Client: The target is pectinesterase from Mesangiospermae, possibly a single domain of it.

Target sequence: MIMLRIYFQTWTCRYVVYVKEGVYDETVTVTKKMVNLTMYGDGGLKSIITGNKNFVDGVRTFQTASFVVLGDGFVGRDMGFRNTAGAIKEQAVAARVQADCSIFVNCNFEGYQDTLYAQTHRQFYRDCVISGTIDFIFGHASAVFQNCQLVLRKPLDNQKNIITANGRIDSKSNTAFVLQKCVIKGEDDLPSTTKNYIGRPWKEYSRTIIMESDIPALIQPEGWLPWEGDFALKTLYYGEYDNVGAGAKTDARVKWIGRKDIKRGEALTYTVEPFLDGSWINGTGVPAHLGLYN

Starting minibinder: MEPKFSSLSDALEFAYEITKRASEEFGPDRVRAFISRSGDGYIVTIEVRLSLDPNDPEFIALQFDLYLRLQEEVFKRGGKAVAVIVPE

This is the structural model for those sequences.
Amino acid sequence: MIMLRIYFQTWTCRYVVYVKEGVYDETVTVTKKMVNLTMYGDGGLKSIITGNKNFVDGVRTFQTASFVVLGDGFVGRDMGFRNTAGAIKEQAVAARVQADCSIFVNCNFEGYQDTLYAQTHRQFYRDCVISGTIDFIFGHASAVFQNCQLVLRKPLDNQKNIITANGRIDSKSNTAFVLQKCVIKGEDDLPSTTKNYIGRPWKEYSRTIIMESDIPALIQPEGWLPWEGDFALKTLYYGEYDNVGAGAKTDARVKWIGRKDIKRGEALTYTVEPFLDGSWINGTGVPAHLGLYN
Amino acid sequence: MEPKFSSLSDALEFAYEITKRASEEFGPDRVRAFISRSGDGYIVTIEVRLSLDPNDPEFIALQFDLYLRLQEEVFKRGGKAVAVIVPE
């Protein structure tokens, strides 16, 4: 009896809310008490939560998010999250995710600087479109982005685009951003003169892996950008494995000790099963590739 | 002004709470909530899927009972919600 209740609780205790097509201009928070919520909409360009709170207008960065997730076990499907503050407004978050076992499938994340704050805990993003300019995926989460499109938008003339700004502070923390089977691309109006980078170290032990992904020529040959001076250049971990595309060659990458062409055995440790303990993903029925594709 | 949920956030919190309570009564996988825009506000629809003939007086009676019970909960919050029994 007790074992049956525990099993039933972990697999069937989901609460489903459908958000019909529309543009919802407000800050929406999945509160800490909203455990195991599934929200789904009519598509990432149809059921959209939007806002324009931003740093220039006096709002602290983490408070600029249009959508906030604090409740564990969240699943978002077929929804869009947007911050419409332009590049001139600096930090402006579309979604802030601070909950364990968070999943987003077929969602759209749209902003400029700081679009997606993958703040803490275990997170899985599948078949998402994530667009921005500076540091548009940042945070301290254990996060896998699988089969996502990473879209570089037109920044201000004096700005560079950076996809990730991983914030791992401690060498013993089991956190990283893992970009697996992603496609990096530019929007149609992205100038050919804009410099674009895979990532830079927001914190001392920054850790980002890009593997089995399509890296186009618009990514700078150096691949990665310093934060400031020599900060984190001796302590970061930036792994690349089995990527394709005109920008995938690593012979001209930065010469930092932590930038590595990692081998298959090491790449396997950053797949969903060993890195995220994929059991909580399998129980949701969402599509997930547990290992390496190749 | 006609009562409605004035924000998606309020509608979501209500939808979550009612979906959880209704799932305890009717079982998992039988309840979901819909949030739809109505003018400048929002309406929550609670859908309960049961194996009943839609022409059965019991189906009609249950749908009306769920509507009344739902209105008591909505009154506390000043929103608007409806309940729908759907046949399996």

Consultant: Every structure and outcome here is predicted by a model, and none is measured experimentally.

Client: What happens when the binder's Leu8 goes to Asn and Ser9 to Arg?

Consultant: That design scores far below the parent, meaning the best design so far, here the starting one. Leu8, on the binder's first helix, nestles against the target's Tyr24, Glu26, Val28 and Ile49, while Ser9 hydrogen-bonds to target Glu26 and the Thr27 backbone. After the swaps, no reliable binding arrangement is predicted. Either could be responsible.

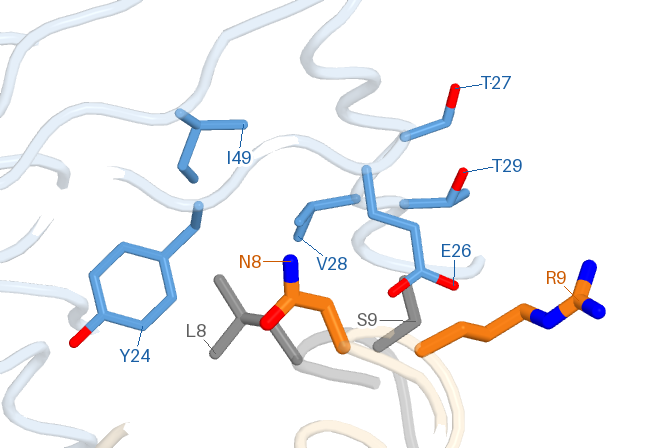
Leu8 to Asn and Ser9 to Arg near target Tyr24, Glu26, Thr27 and Val28, with old side chains gray, new ones orange and target residues blue. Dashes in these pictures mark polar contacts in a single prediction; only those that persist from model to model count as bonds in the text.

Client: What about Leu8 to Asp with Lys20 to Met?

Consultant: It also scores far below the parent, and its placement is uncertain. Asp would bring a charge into Leu8's largely hydrophobic patch, which is probably costly. But binder Lys20, which rests against target Tyr15, changes too.

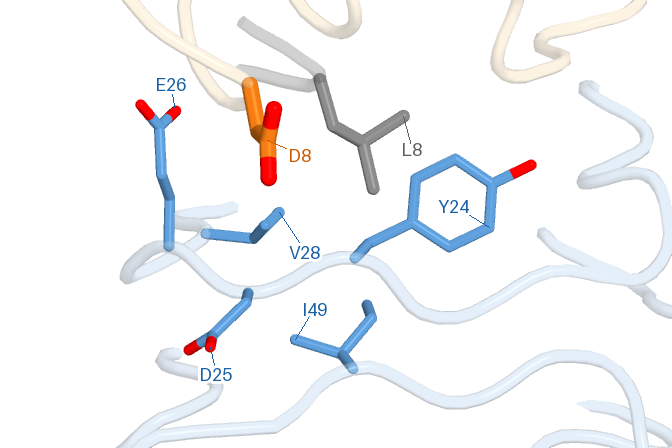
Leu8 to Asp, with target Tyr24, Glu26, Val28 and Ile49.

Client: And Glu13 to Thr with Tyr16 to His?

Consultant: The pair scores far below the parent. On the first helix, Glu13 forms a salt bridge with target Lys33 and touches Met34. Tyr16 lies among target Tyr15, Met34, Val35 and Leu37, hydrogen-bonding to the Val35 backbone. Thr lacks the charge and His is smaller and more polar, so both may hurt, though there is no trustworthy complex to inspect.

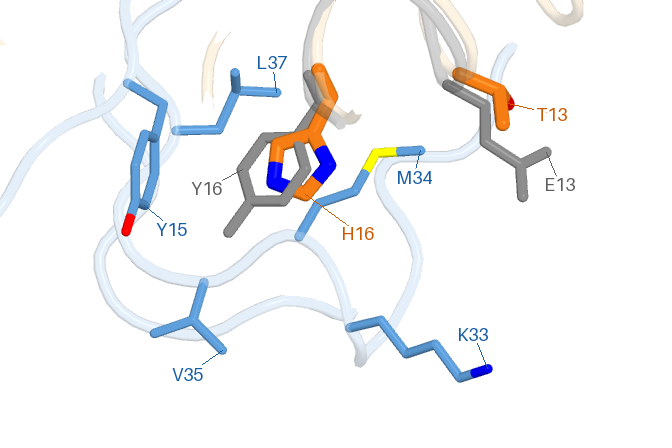
Tyr16 to His and Glu13 to Thr beside target Tyr15, Lys33, Met34, Val35 and Leu37.

Client: How does Leu8 to Glu with Ser9 to Thr fare?

Consultant: Far below the parent, with no dependable fit. Thr keeps a hydroxyl like Ser's, so I suspect the charged Glu facing target Val28 and Ile49, although neither swap is tested alone.

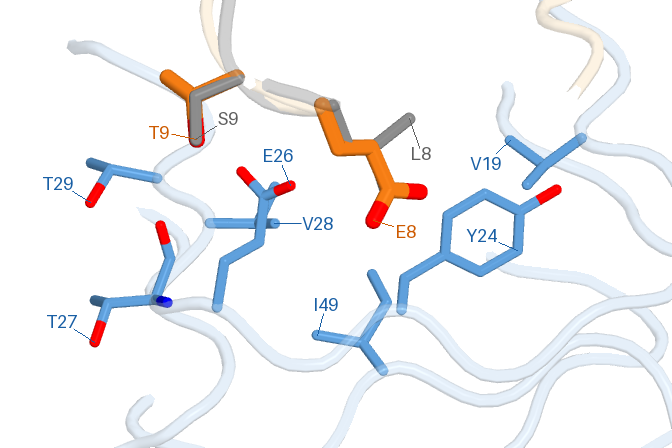
Leu8 to Glu and Ser9 to Thr, laid onto the parent's pose near target Tyr24, Glu26, Thr27, Val28 and Ile49.

Client: Suppose we swap Thr19 to Lys and Ile35 to Trp?

Consultant: The score falls far below the parent's. Thr19 touches target Tyr15. Ile35, on the binder's first strand, presses against target Val17 and makes backbone hydrogen bonds with the target's Tyr18 and Lys20. The new design cannot be placed with confidence; perhaps Trp is too bulky to let the strands pair, though Lys19 may contribute.

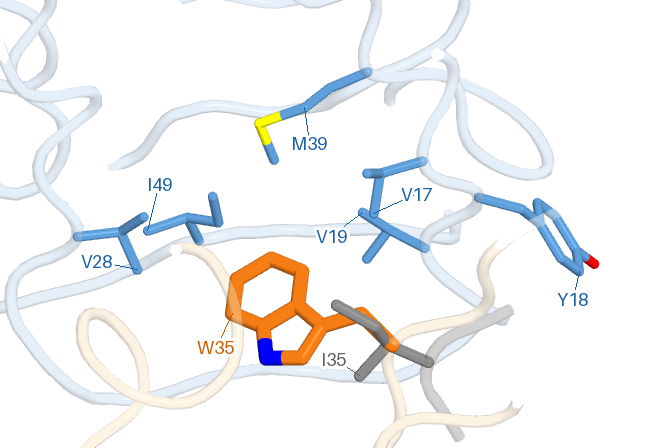
Ile35 to Trp among target Val17, Tyr18, Val19 and Met39.

Client: What do Leu8 to Gly and Ala15 to Lys give?

Consultant: A design scoring far below the parent, whose contacts are unclear. Gly removes Leu8's side chain and tends to loosen helices. Lys puts a long, charged chain where little Ala15 meets target Val17. Either is a plausible cause.

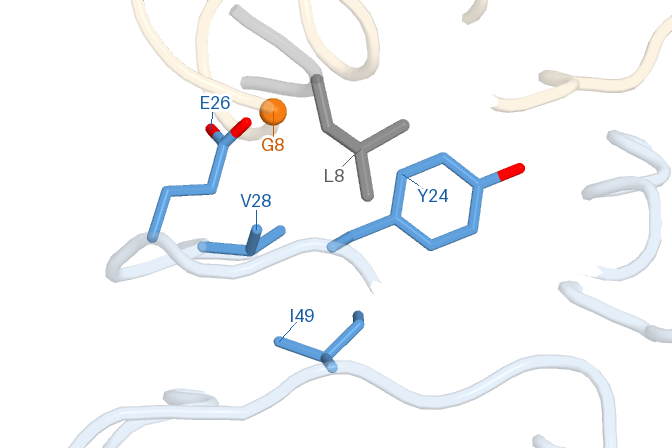
Leu8 to Gly, superimposed on the parent's pose with target Tyr24, Glu26, Val28 and Ile49.

Client: How about Arg32 to Gln with Ser36 to Phe?

Consultant: This scores above the parent, and both swaps carry forward. They lie on the binder's first strand. Gln32 keeps Arg's contact with target Val16 and a hydrogen bond to Tyr40, and now also leans on that tyrosine. Ser36 touches only target Lys20, whereas Phe reaches Tyr18 too. Extra packing against these aromatic residues may explain the gain, but the credit cannot be divided.

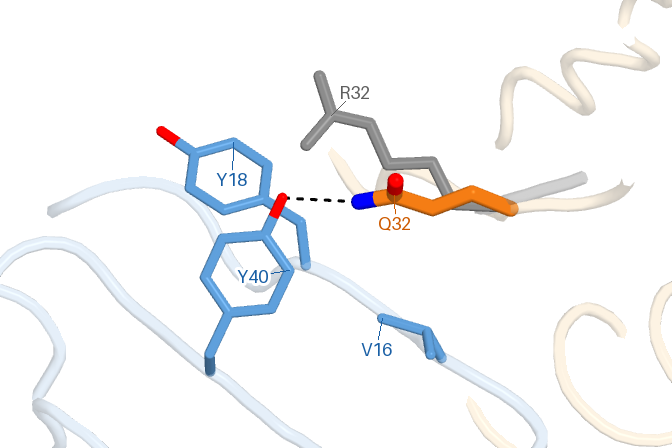
Arg32 to Gln with target Val16, Tyr18 and Tyr40.

Client: And Tyr16 to Ala with Asn55 to Ser?

Consultant: Against the new parent, it scores far below. Ala16 reaches only target Met34, losing Tyr's contacts with Tyr15, Val35 and Leu37 and its hydrogen bonds to the Lys33 and Val35 backbone. Binder Ala15 also loses touch with target Val17. Position 55 sits in a loop with no lasting target contact before or after, so the missing tyrosine is the likelier cause.

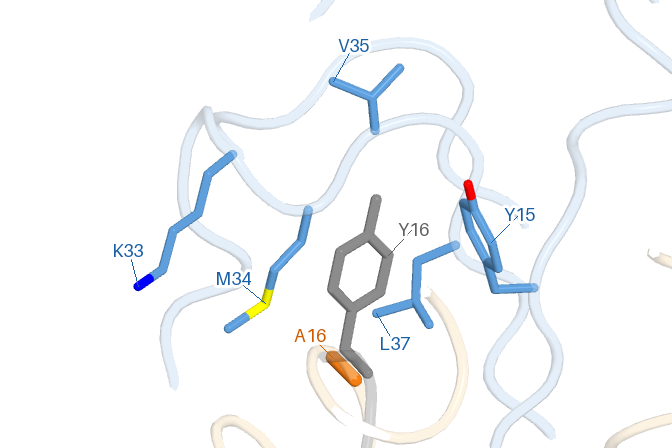
Tyr16 to Ala beside target Tyr15, Lys33, Met34, Val35 and Leu37.

Client: What comes of Thr19 to Val and Ala61 to Arg?

Consultant: The design scores above the parent and replaces it. Val19 meets target Tyr15 as Thr does, and position 61, on the second helix, has no consistent target contact either way. Trading a hydroxyl for a methyl might suit that aromatic neighbour, but the contacts do not explain the gain.

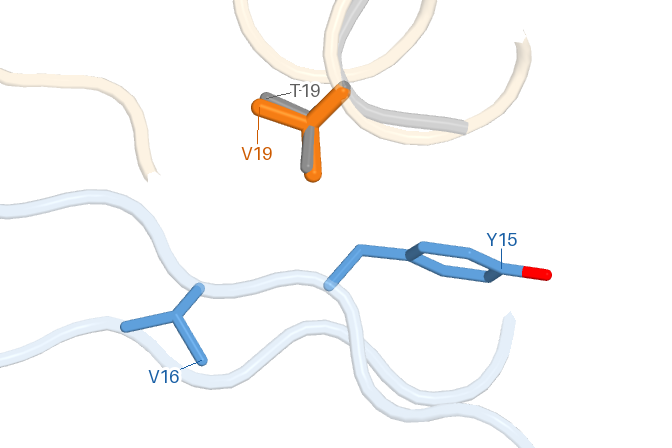
Thr19 to Val next to target Tyr15 and Val16.

Client: What about Leu12 to Phe with Ile35 to Asn?

Consultant: That lands far below the parent, without a credible predicted complex. Leu12, on the first helix, fits against target Val17, Met34 and Met39, where Phe may be crowded. Asn35 would set a polar amide beside the same Val17. Either could disturb this hydrophobic centre.

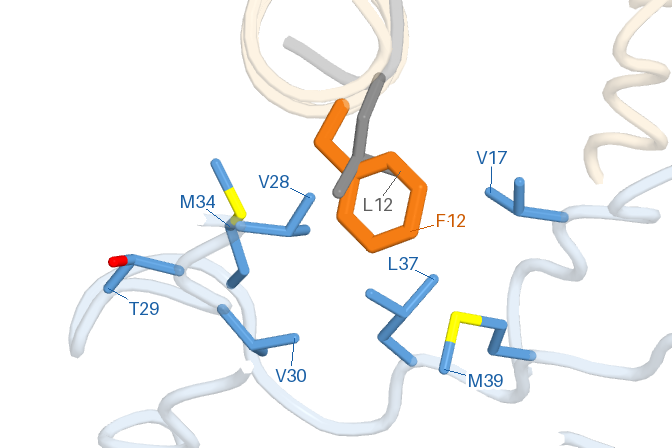
Leu12 to Phe among target Val17, Val28, Met34, Leu37 and Met39.

Client: And the binder's Lys20 to Ala with Tyr42 to Phe?

Consultant: Together they score far below the parent. Yet Ala20 still touches target Tyr15, and Phe42, on the second strand, still meets target Tyr24. Binder Ala33 loses a contact with target Val17, but that hardly explains so large a drop. The lost charge or hydroxyl may matter in ways the contacts miss.

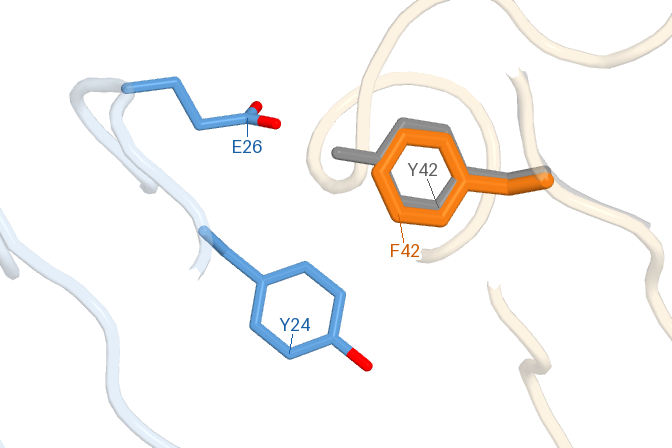
Tyr42 to Phe near target Tyr24 and Glu26.

Client: How do Phe64 to Lys and Val82 to Leu compare?

Consultant: They score about level with the parent, which stays. These positions, on the second helix and third strand, make no persistent target contact before or after, which fits the lack of change.

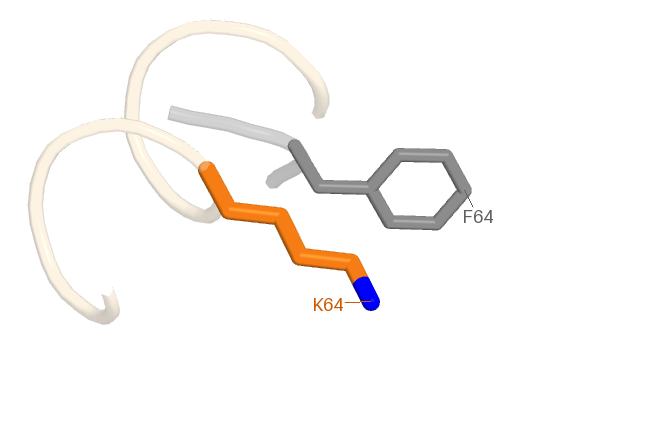
Phe64 to Lys, with no target residue close enough to draw.

Client: What happens with Phe34 to Asn and Phe75 to Leu?

Consultant: The result scores above the parent, so both swaps are kept. Asn34, on the first strand, lies against target Tyr18 as Phe does, so a ring appears unnecessary there. Neither residue at 75, on the second helix, steadily engages the target. The contacts leave this gain unexplained. Binder Ala33 again loses its contact with target Val17, suggesting that contact is dispensable.

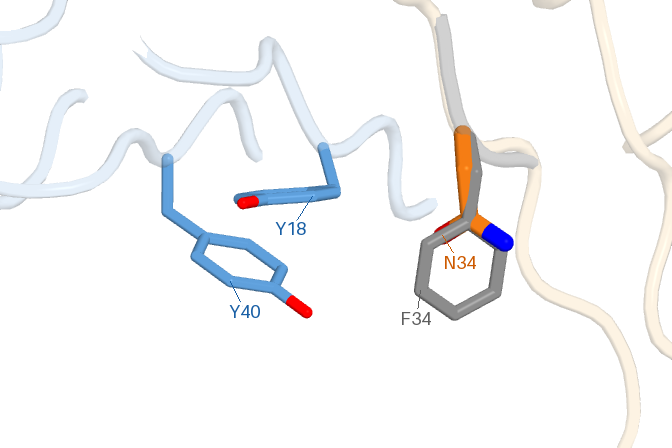
Phe34 to Asn beside target Tyr18 and Tyr40.

Client: And the binder's Lys20 to Leu with Ile35 to His?

Consultant: It scores far below the parent, and where it would sit is unclear. His would put a polar ring where Ile35 meets target Val17, probably a poor match. Still, Leu20 alters the side chain facing target Tyr15, and every design replacing binder Lys20 drops sharply.

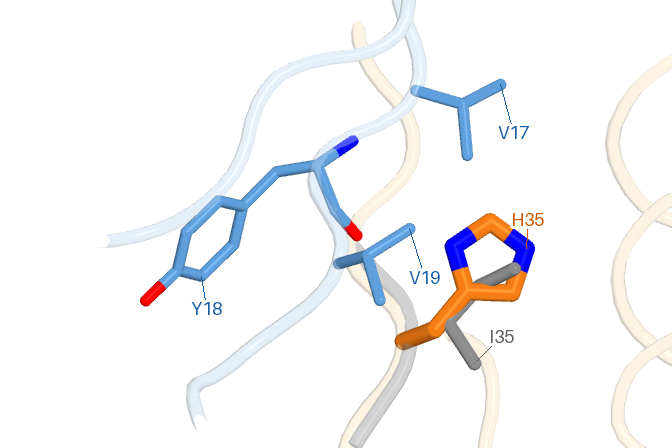
Ile35 to His, overlaid on the parent's pose with target Val17, Tyr18 and Val19.

Client: Which design is best overall?

Consultant: The one combining Thr19 to Val, Arg32 to Gln, Phe34 to Asn, Ser36 to Phe, Ala61 to Arg and Phe75 to Leu. It scores far above the start, and its interface is confidently predicted.

Its sequence: MEPKFSSLSDALEFAYEIVKRASEEFGPDRVQANIFRSGDGYIVTIEVRLSLDPNDPEFIRLQFDLYLRLQEEVLKRGGKAVAVIVPE

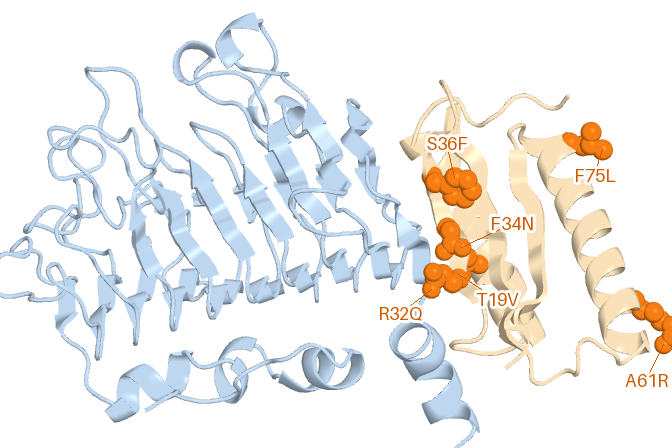
The whole final complex, with the target pale blue, the binder pale orange and side chains that differ from the start as orange spheres.

Client: So what does this target want from a binder?

Consultant: The predictions favor a helix covering the target's hydrophobic patch, beside a strand whose Ala33 and Ile35 pair with the backbone of target Val16, Tyr18 and Lys20. They favor aliphatic side chains at binder positions 8, 12 and 35, small Ala at 15, hydrogen-bonding Ser at 9, and Tyr at 16 for both packing and hydrogen bonds. Around that core, the best-scoring binder has Val19, Gln32, Asn34 and Phe36, and retains Glu13, Lys20 and Tyr42.

They disfavor polar residues or Gly at 8, bulky or polar ones at 35, smaller ones at 16, and replacing binder Lys20. Since all swaps come in pairs, each preference is an inference, best supported where it recurs.